Designing a nanobody against Halorhodospira dUTP diphosphatase

A phenylalanine sits on a beta strand of dUTP diphosphatase from Halorhodospira, in a patch that mixes leucines and prolines with loops carrying tyrosine, glutamine and aspartate. That enzyme is the target here, and the binder is a nanobody.

Target sequence: MLDPYGSCLVQHIILDPRLREERYKMRRASAQAAGIDVRACIDEPLTLRPGAKELVPLGVALNIDDAWACALLMPRSGLAHKHGLTLSNSVGLIDSDYQGQVFASVYHTGCPDREYTIEPMERIGQLVFAPVFRVDLVEVTEFAPSERGEGGFGSSGAA

Starting nanobody: QVKLEESGGGLVQAGGSLRLSCAASGSDVDFAVMGWFRQAPGKEREFVADIVLGSGRTYYADSVKGRFTIYRDNYKNTVYLQMNSLKPEDTAVYYCNAIDEDGRSSYWGQGTQVTVSS

A model of the two together, with the target as the first chain:
Amino acid sequence: MLDPYGSCLVQHIILDPRLREERYKMRRASAQAAGIDVRACIDEPLTLRPGAKELVPLGVALNIDDAWACALLMPRSGLAHKHGLTLSNSVGLIDSDYQGQVFASVYHTGCPDREYTIEPMERIGQLVFAPVFRVDLVEVTEFAPSERGEGGFGSSGAA
Amino acid sequence: QVKLEESGGGLVQAGGSLRLSCAASGSDVDFAVMGWFRQAPGKEREFVADIVLGSGRTYYADSVKGRFTIYRDNYKNTVYLQMNSLKPEDTAVYYCNAIDEDGRSSYWGQGTQVTVSS
């Protein structure tokens, strides 16, 4: 029986050999960090004007190969807060059978109203691996009563 | 259904050139990225080149920089790989790869053989 809180193995292929250099290897920032840093695997600096977006290769491909898991590509809070550089899709959902190169769709929010330049191999996001439930939706016309009912924010009841 | 068809492979002498083509068909799927990978006998598949279709930005493996050029045809859903100054170590099956706009699906062609003789 695997430890339910233990590590799991995820295969990855390094597509950009710079990621094999010690300074750029994919790693957690700390022992308890949830995310693994990912980098802009570009050859030339990439400047985004306010409101622009660009697909940026991260130099890796994954094979999670577990329908109960996915990877989430998350922005870096410092880049977003200080420089307006985030992800256009907010969070990139990576299905367990996706084996193509991972790209970040970077987006400049326009706040602040000045350009940001991404340098080659700059950390621009992080990968977080998460369990997911395999859900089968069952249509109904009413729910059994509950304490919350249709009350509260984000109620799951019918309107 | 998406179909990727490679062509343009063949036998060429070292120092020669080939141009590979990858045509995408049968789809209402918008692609964000198209590119090329290769696999030599007994080796793992390796990245060769990508092009981001929206911006036109290109990315290359170090082993092919300066020798290979990836580009697209705006009117035919076709991506090309111009391979110059070919070396025997470029011998491989070359696969076209495409990634959809959402980054959720990737598609592979059947491959085309490139053989570079000494």
């Amino acid at each position: 029986m695997l430890d339910p809180y233990g590590s799991c193995l995820v295969q990855h292929i390094i597509l950009d050999p710079r990621l094999r250099e010690e300074r750029y290897k994919m790693r957690r920032a700390s022992a308890q960090a949830a995310g693994i840093d990912v980098r802009a695997c570009i050859d030339e600096p990439l400047t985004l004007r306010p409101g622009a977006k660009e697909l940026v290769p991260l130099g890796v491909a994954l094979n999670i190969d577990d329908a109960w898991a996915c990877a989430l590509l998350m922005p870096r809070s410092g880049l977003a807060h200080k420089h307006g550089l985030t992800l256009s899709n907010s969070v990139g959902l990576i299905d367990s059978d996706y084996q193509g190169q991972v790209f970040a769709s970077v987006y400049h929010t326009g706040c602040p109203d000045r350009e940001y330049t991404i340098e080659p191999m700059e950390r621009i996001g992080q990968l977080v691996f998460a369990p997911v439930f395999r859900v089968d939706l069952v249509e109904v016309t009413e729910f059994a009563p509950s304490e919350r009912g249709e009350g509260g924010f984000g109620s799951s009841g019918a309107a | 259904q998406v179909k990727l068809e490679e062509s343009g492979g063949g036998l060429v002498q070292a120092g020669g050139s080939l141009r590979l083509s990858c045509a995408a068909s049968g789809s209402d799927v918008d692609f964000a990225v198209m590119g090329w990978f290769r696999q030599a006998p007994g080796k793992e598949r390796e990245f060769v080149a990508d092009i981001v279709l929206g911006s036109g930005r290109t990315y290359y493996a170090d082993s092919v920089k300066g020798r290979f050029t990836i580009y697209r045809d705006n009117y035919k859903n076709t991506v090309y790989l111009q391979m110059n100054s070919l070396k025997p170590e470029d011998t491989a099956v070359y696969y076209c790869n495409a990634i959809d706009e959402d980054g959720r699906s990737s598609y592979w062609g059947q491959g085309t053989q490139v053989t570079v003789s000494s």

All structures and binding effects here are computed, not measured. Numbering runs sequentially along each chain, with no antibody scheme. Each mutant is built on the best design so far, the current lead, and compared with it.

The sequence containing Y59M is predicted to bind more tightly than the starting nanobody. The start has no reliable placement on the target, whereas the mutant settles with M59, in CDR2, against target L15, P57 and Q101. A flexible, nonpolar side chain plausibly fits this patch better than a rigid tyrosine ring. Y59M is kept.

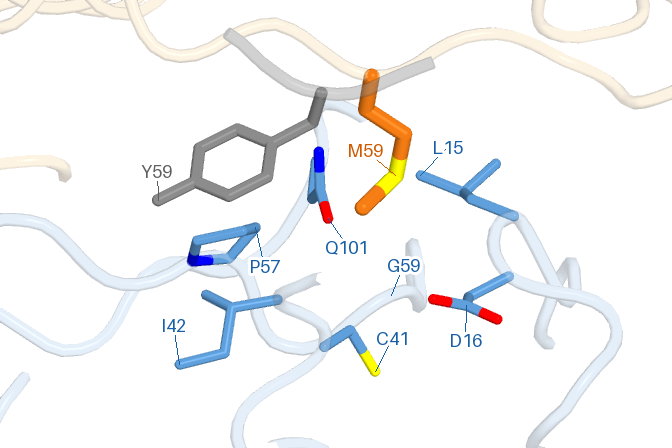
Y59M near target L15, P57 and Q101, with the old side chain gray, the new one orange and target residues blue. In every panel, a dashed line is a polar contact in that particular model; the text goes by what most predictions agree on, which may be fewer bonds.

With D50F and G103S on the binder, predicted affinity falls far below the current lead. D50 in CDR2 had hydrogen bonded to target Q101, and G103 in CDR3 had grazed target L93 and Y98; now no dependable pose emerges. Phenylalanine cannot make that hydrogen bond, though either mutation could be responsible. Both are dropped.

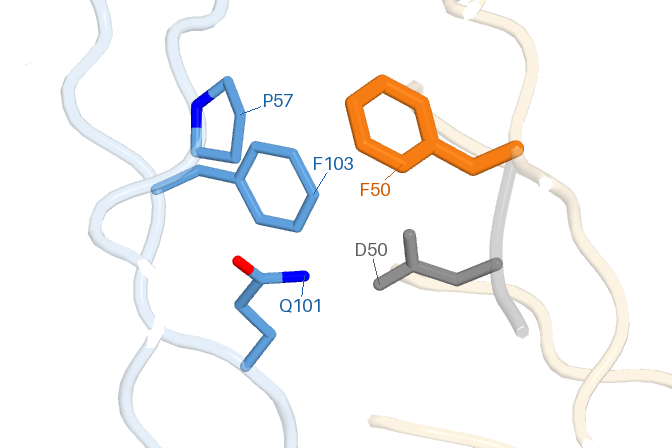
D50F beside target P57, Q101 and F103.

As far as modelled binding goes, combining D50S, R57K, I99H and S105T is highly detrimental. In the current lead, D50 bonds to target Q101, R57 lies against target I42 and P57 and pairs with E54, I99 rests on target Y98 and F103, and binder S105 skims Y98. The mutant cannot be placed reliably, perhaps because polar and nonpolar contacts are disturbed together, and is discarded.

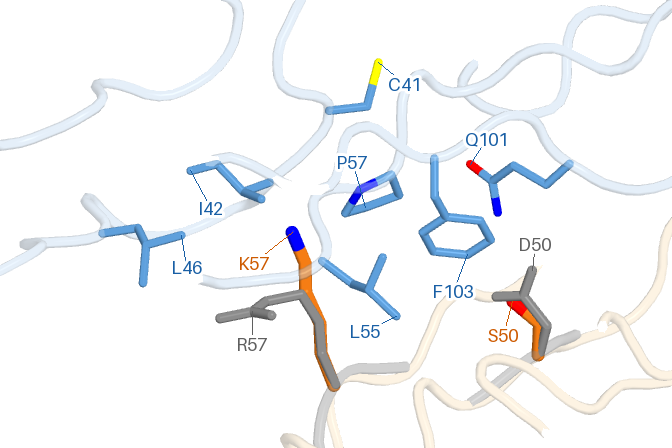
R57K and D50S laid onto the earlier design's pose, near target I42, P57 and Q101.

The G103W mutant is predicted to bind more weakly than the current lead. Glycine's light touch on target L93 and Y98 gives way to an uncertain placement of the whole binder. Tryptophan may be too bulky for this part of CDR3, so glycine stays.

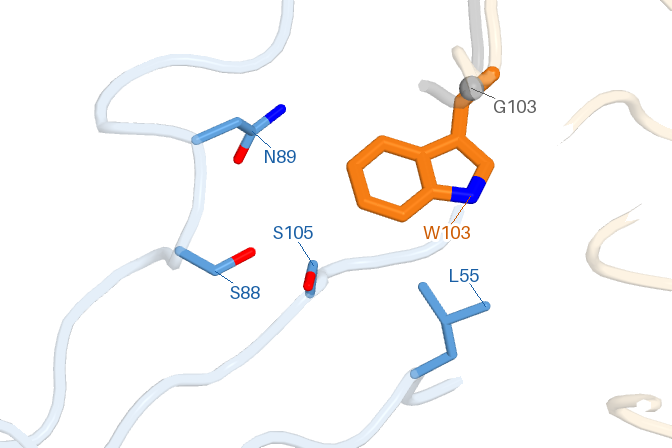
G103W with target L55, S88, N89 and S105.

The computed consequence of G103L is strengthened binding. Where glycine only brushed the target, leucine meets target L55, and that hydrophobic pairing seems to outweigh the loss of binder R57's contact with target P57 and binder M59's with target Q101. This mutant becomes the current lead.

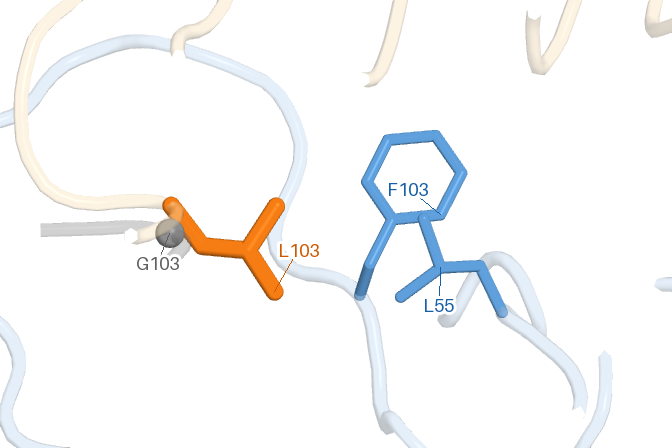
G103L beside target L55 and F103.

Given S106G, predicted binding stays about level. This CDR3 serine only grazes target G100, and glycine makes no consistent contact, so little appears to be at stake. The current lead keeps its serine.

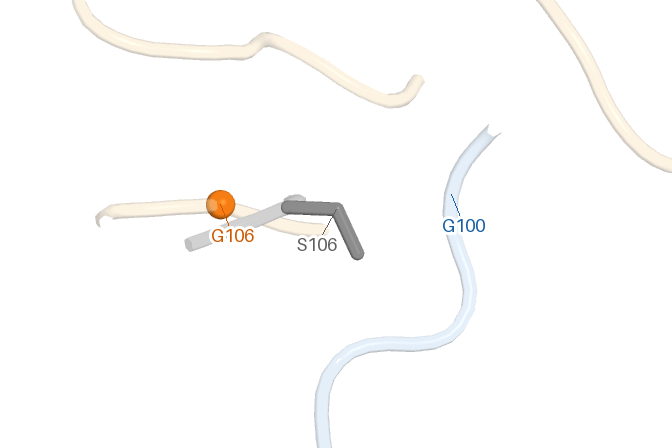
S106G next to target G100.

The sequence containing V52I and R57K, both in CDR2, is expected to bind more tightly. Isoleucine covers target L55 and F103 as valine did, perhaps more fully, while lysine has less contact with target L46 than arginine had. Framework R45 gains a hydrogen bond to target Q99, and binder M59 leaves target D16. The credit cannot be divided, and both mutations go forward.

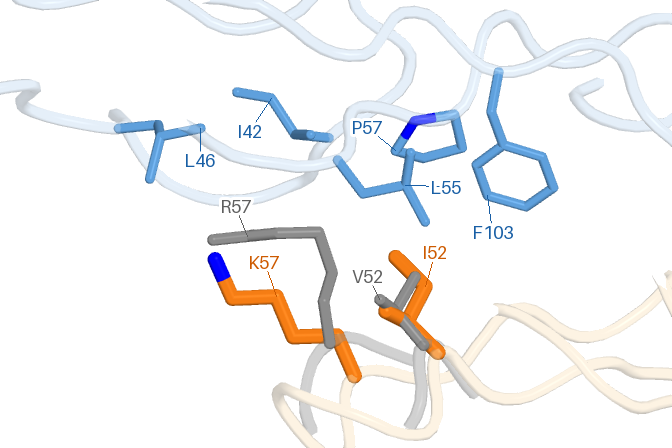
V52I and R57K with target L46, L55 and F103.

Put V33P, L103S, R104T and S106N on the binder, and computed affinity decreases sharply. The original residues contact target F103, L55, D95 and Y98 respectively, R104 through a salt bridge, and the mutant finds no convincing pose. Losing a charge pair and nonpolar surface while adding proline to CDR1 is probably too much at once. None is kept.

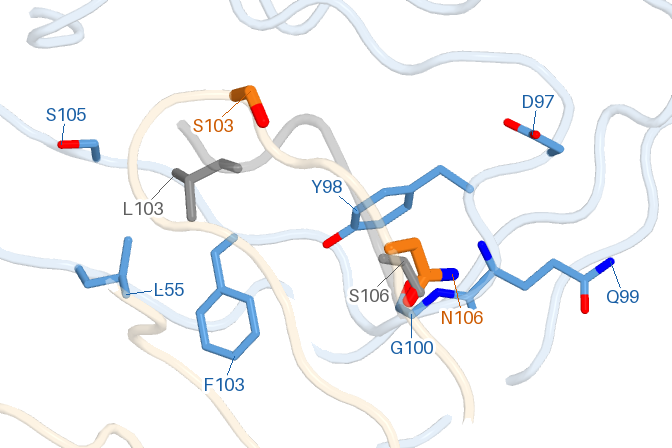
L103S and S106N laid onto the earlier design's pose, near target L55, Y98 and F103.

For predicted binding, D50Y is strongly detrimental. Tyrosine leans on target P57 in place of the hydrogen bond to target Q101, and the nanobody shifts. Binder M59 reaches target I42 and binder K65 pairs with target D43, but binder D62 also approaches that negative charge. Meanwhile binder R45, F47 and I52 lose target Q99, L15 and F103 respectively. D50 appears to help set the orientation, and it stays.

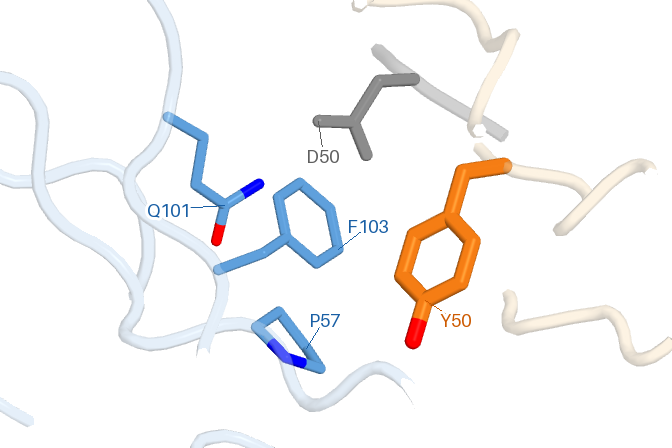
D50Y beside target P57, Q101 and F103.

The M59V mutant is expected to show much weaker binding than the current lead. In that lead, methionine spans target L15, P57 and Q101, while valine reaches only L15. Being nonpolar is apparently not enough without the length, so methionine remains.

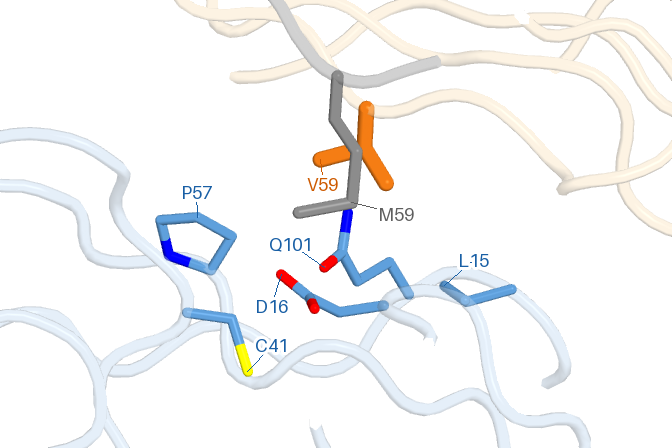
M59V among target L15, P57 and Q101.

The modelled consequence of D50E with I99R is greatly weakened binding. No trustworthy pose remains. Glutamate keeps the charge but may be too long for the bond to target Q101, and arginine puts a charge where binder I99 lay against target Y98, G100 and F103. Either could explain the loss, and neither is kept.

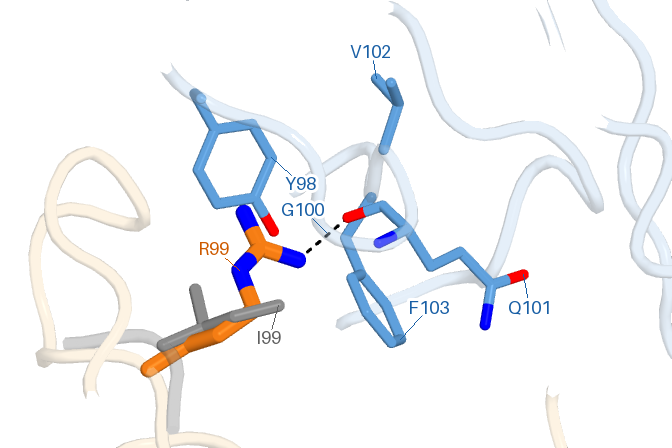
I99R with target Y98, G100 and F103.

Given D50N and R104G, expected binding drops steeply. The mutations alter the hydrogen bond partner of target Q101 and remove the salt bridge to target D95, and the binder's placement becomes uncertain. Whether asparagine alone would be tolerated is unknown. The current lead stands.

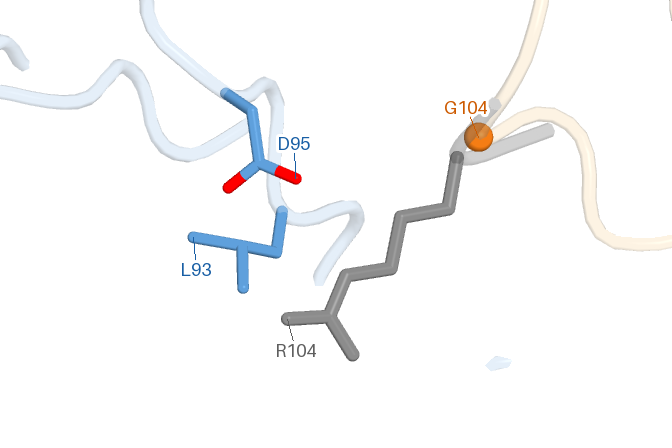
R104G near target L93 and D95.

The sequence containing N97Q is predicted to bind more loosely. At the base of CDR3, asparagine skims target G100, and glutamine skims target Q99 as well. However, binder R45 and W108 lose their hold on Q99, and binder I99 leaves target F103. The longer side chain may nudge its neighbours out of position, and it is not adopted.

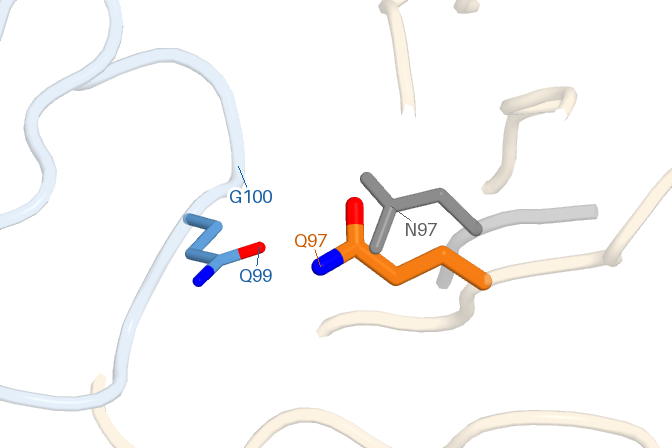
N97Q next to target Q99 and G100.

With I52T on the binder, modelled affinity decreases. Threonine keeps target L55 but loses target F103, and although binder R104 picks up target L93, the bond from binder R45 to target Q99 disappears. A smaller, more polar residue probably suits the aromatic ring less well. Isoleucine stays.

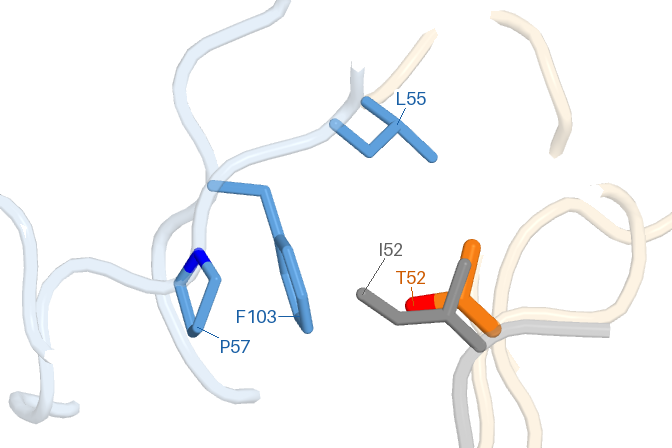
I52T beside target L55, P57 and F103.

As far as computed binding goes, L103Q with S105I is very detrimental. Glutamine trades leucine's contact with target L55 for contact with target F103 and a hydrogen bond to its backbone, while binder position 105 still only grazes target Y98. Binder R45 and W108 both lose target Q99. The new bond apparently does not repay these losses, and the pair is dropped.

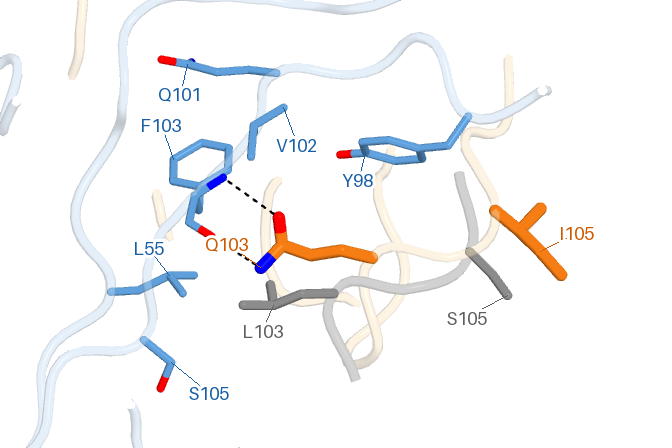
L103Q and S105I with target L55, Y98 and F103.

The mutant carrying I52V and L103F is predicted to bind far more weakly than the current lead. Valine still meets target L55 and F103, and the new phenylalanine keeps target L55 while adding target F103. The contacts do not explain this result. Neither mutation goes forward.

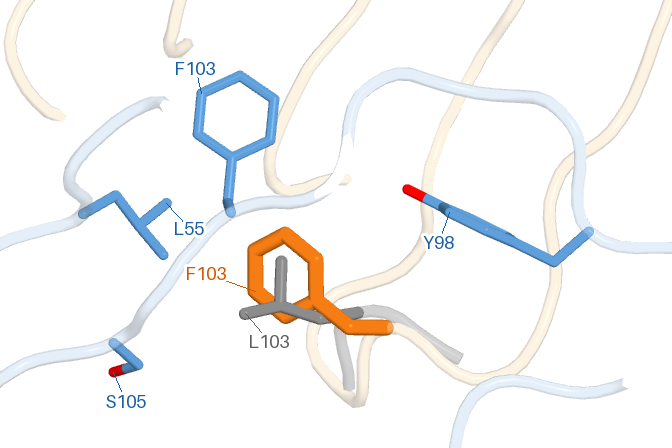
L103F near target L55, Y98 and F103.

The predicted consequence of K57R, I99L, D100G and S106G together is strengthened binding. Binder position 57 still just brushes target L46, and position 100 has no stable contact before or after. L99 keeps target Y98 but gives up target G100 and F103, G106 touches Y98 more lightly than serine did, and binder M59 gains target C41. These contacts hardly account for a gain, though the glycines might let CDR3 sit with less strain. The whole set enters the current lead.

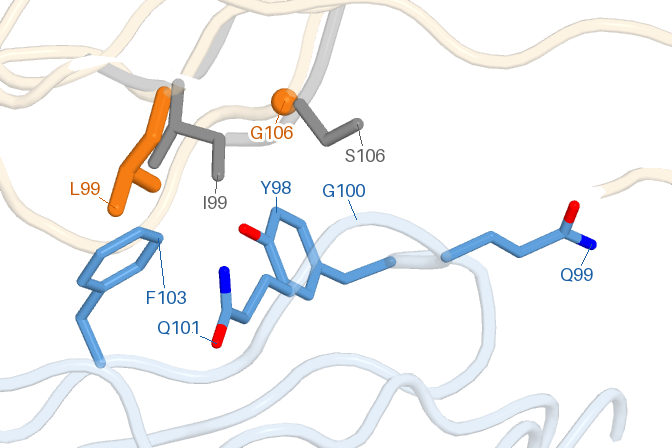
I99L and S106G with target Y98, G100 and F103.

Given R57L, L99H, L103N and R104K, modelled binding stays roughly level. The nanobody moves, with L57 on target P57 and H99 on target F103. N103 exchanges target L55 for I94, Y98, V102 and a hydrogen bond to the F103 backbone, while K104 keeps the salt bridge to target D95 and bonds to the backbone of target L93. Binder F37 gains target Q99, binder M59 swaps target C41 and P57 for D16, and binder D62 leaves target P17 to pair with R20. Gains and losses seem to cancel, so the current lead is unchanged.

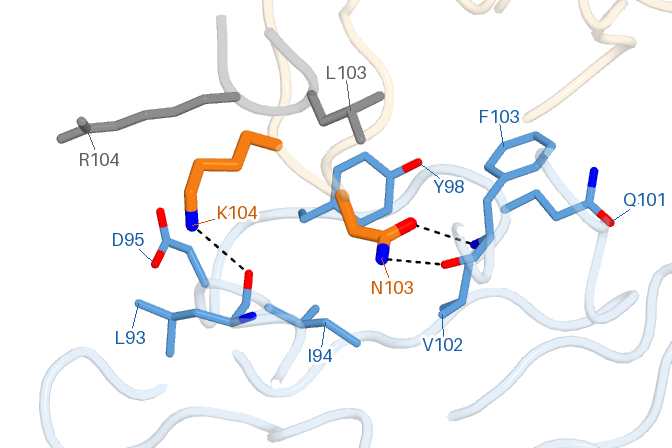
L103N and R104K, with the old binder laid onto the new pose, near target L93, D95, Y98 and F103.

The best design overall carries V52I, Y59M, I99L, D100G, G103L and S106G, with position 57 back at arginine. It is predicted to bind far better than the start, with moderate confidence in the modelled interface.

Final nanobody: QVKLEESGGGLVQAGGSLRLSCAASGSDVDFAVMGWFRQAPGKEREFVADIILGSGRTMYADSVKGRFTIYRDNYKNTVYLQMNSLKPEDTAVYYCNALGEDLRSGYWGQGTQVTVSS

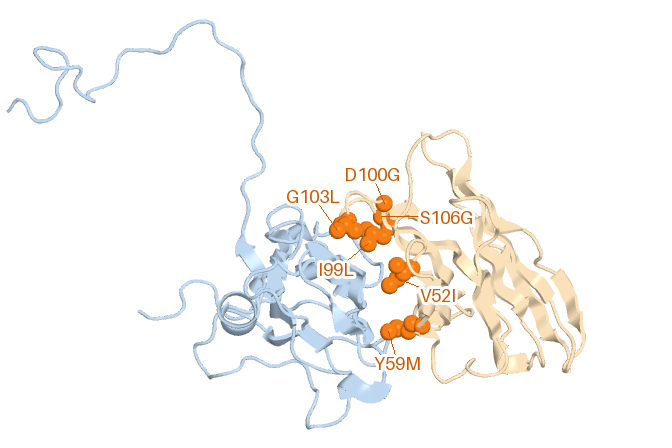
The whole final complex, with the target pale blue, the binder pale orange and side chains that differ from the start as orange spheres.

Against this target, the predictions favor medium-sized nonpolar side chains held among a few polar contacts. On the binder, that means a long, flexible methionine at 59 against target C41 and P57, isoleucine at 52 across target L55 and F103, and leucine at 103 on target L55. Binder V33 and L99 add cover for target F103 and Y98. The favored polar partners are aspartate at 50 for target Q101 and a positive residue at 104 for target D95, although 104 is never changed alone. The framework takes part too, with R45 and W108 at target Q99, F47 at target L15 and D62 at target P17.

The predictions argue against replacing binder D50, since every mutant that does so fares much worse, though only D50Y isolates the position. They also disfavor valine or tyrosine at 59, threonine at 52, glutamine at 97 and tryptophan at 103. A polar residue at binder position 103 breaks even only alongside other mutations in a shifted pose, so judge any new hydrogen bond by what the rest of the interface gives up for it.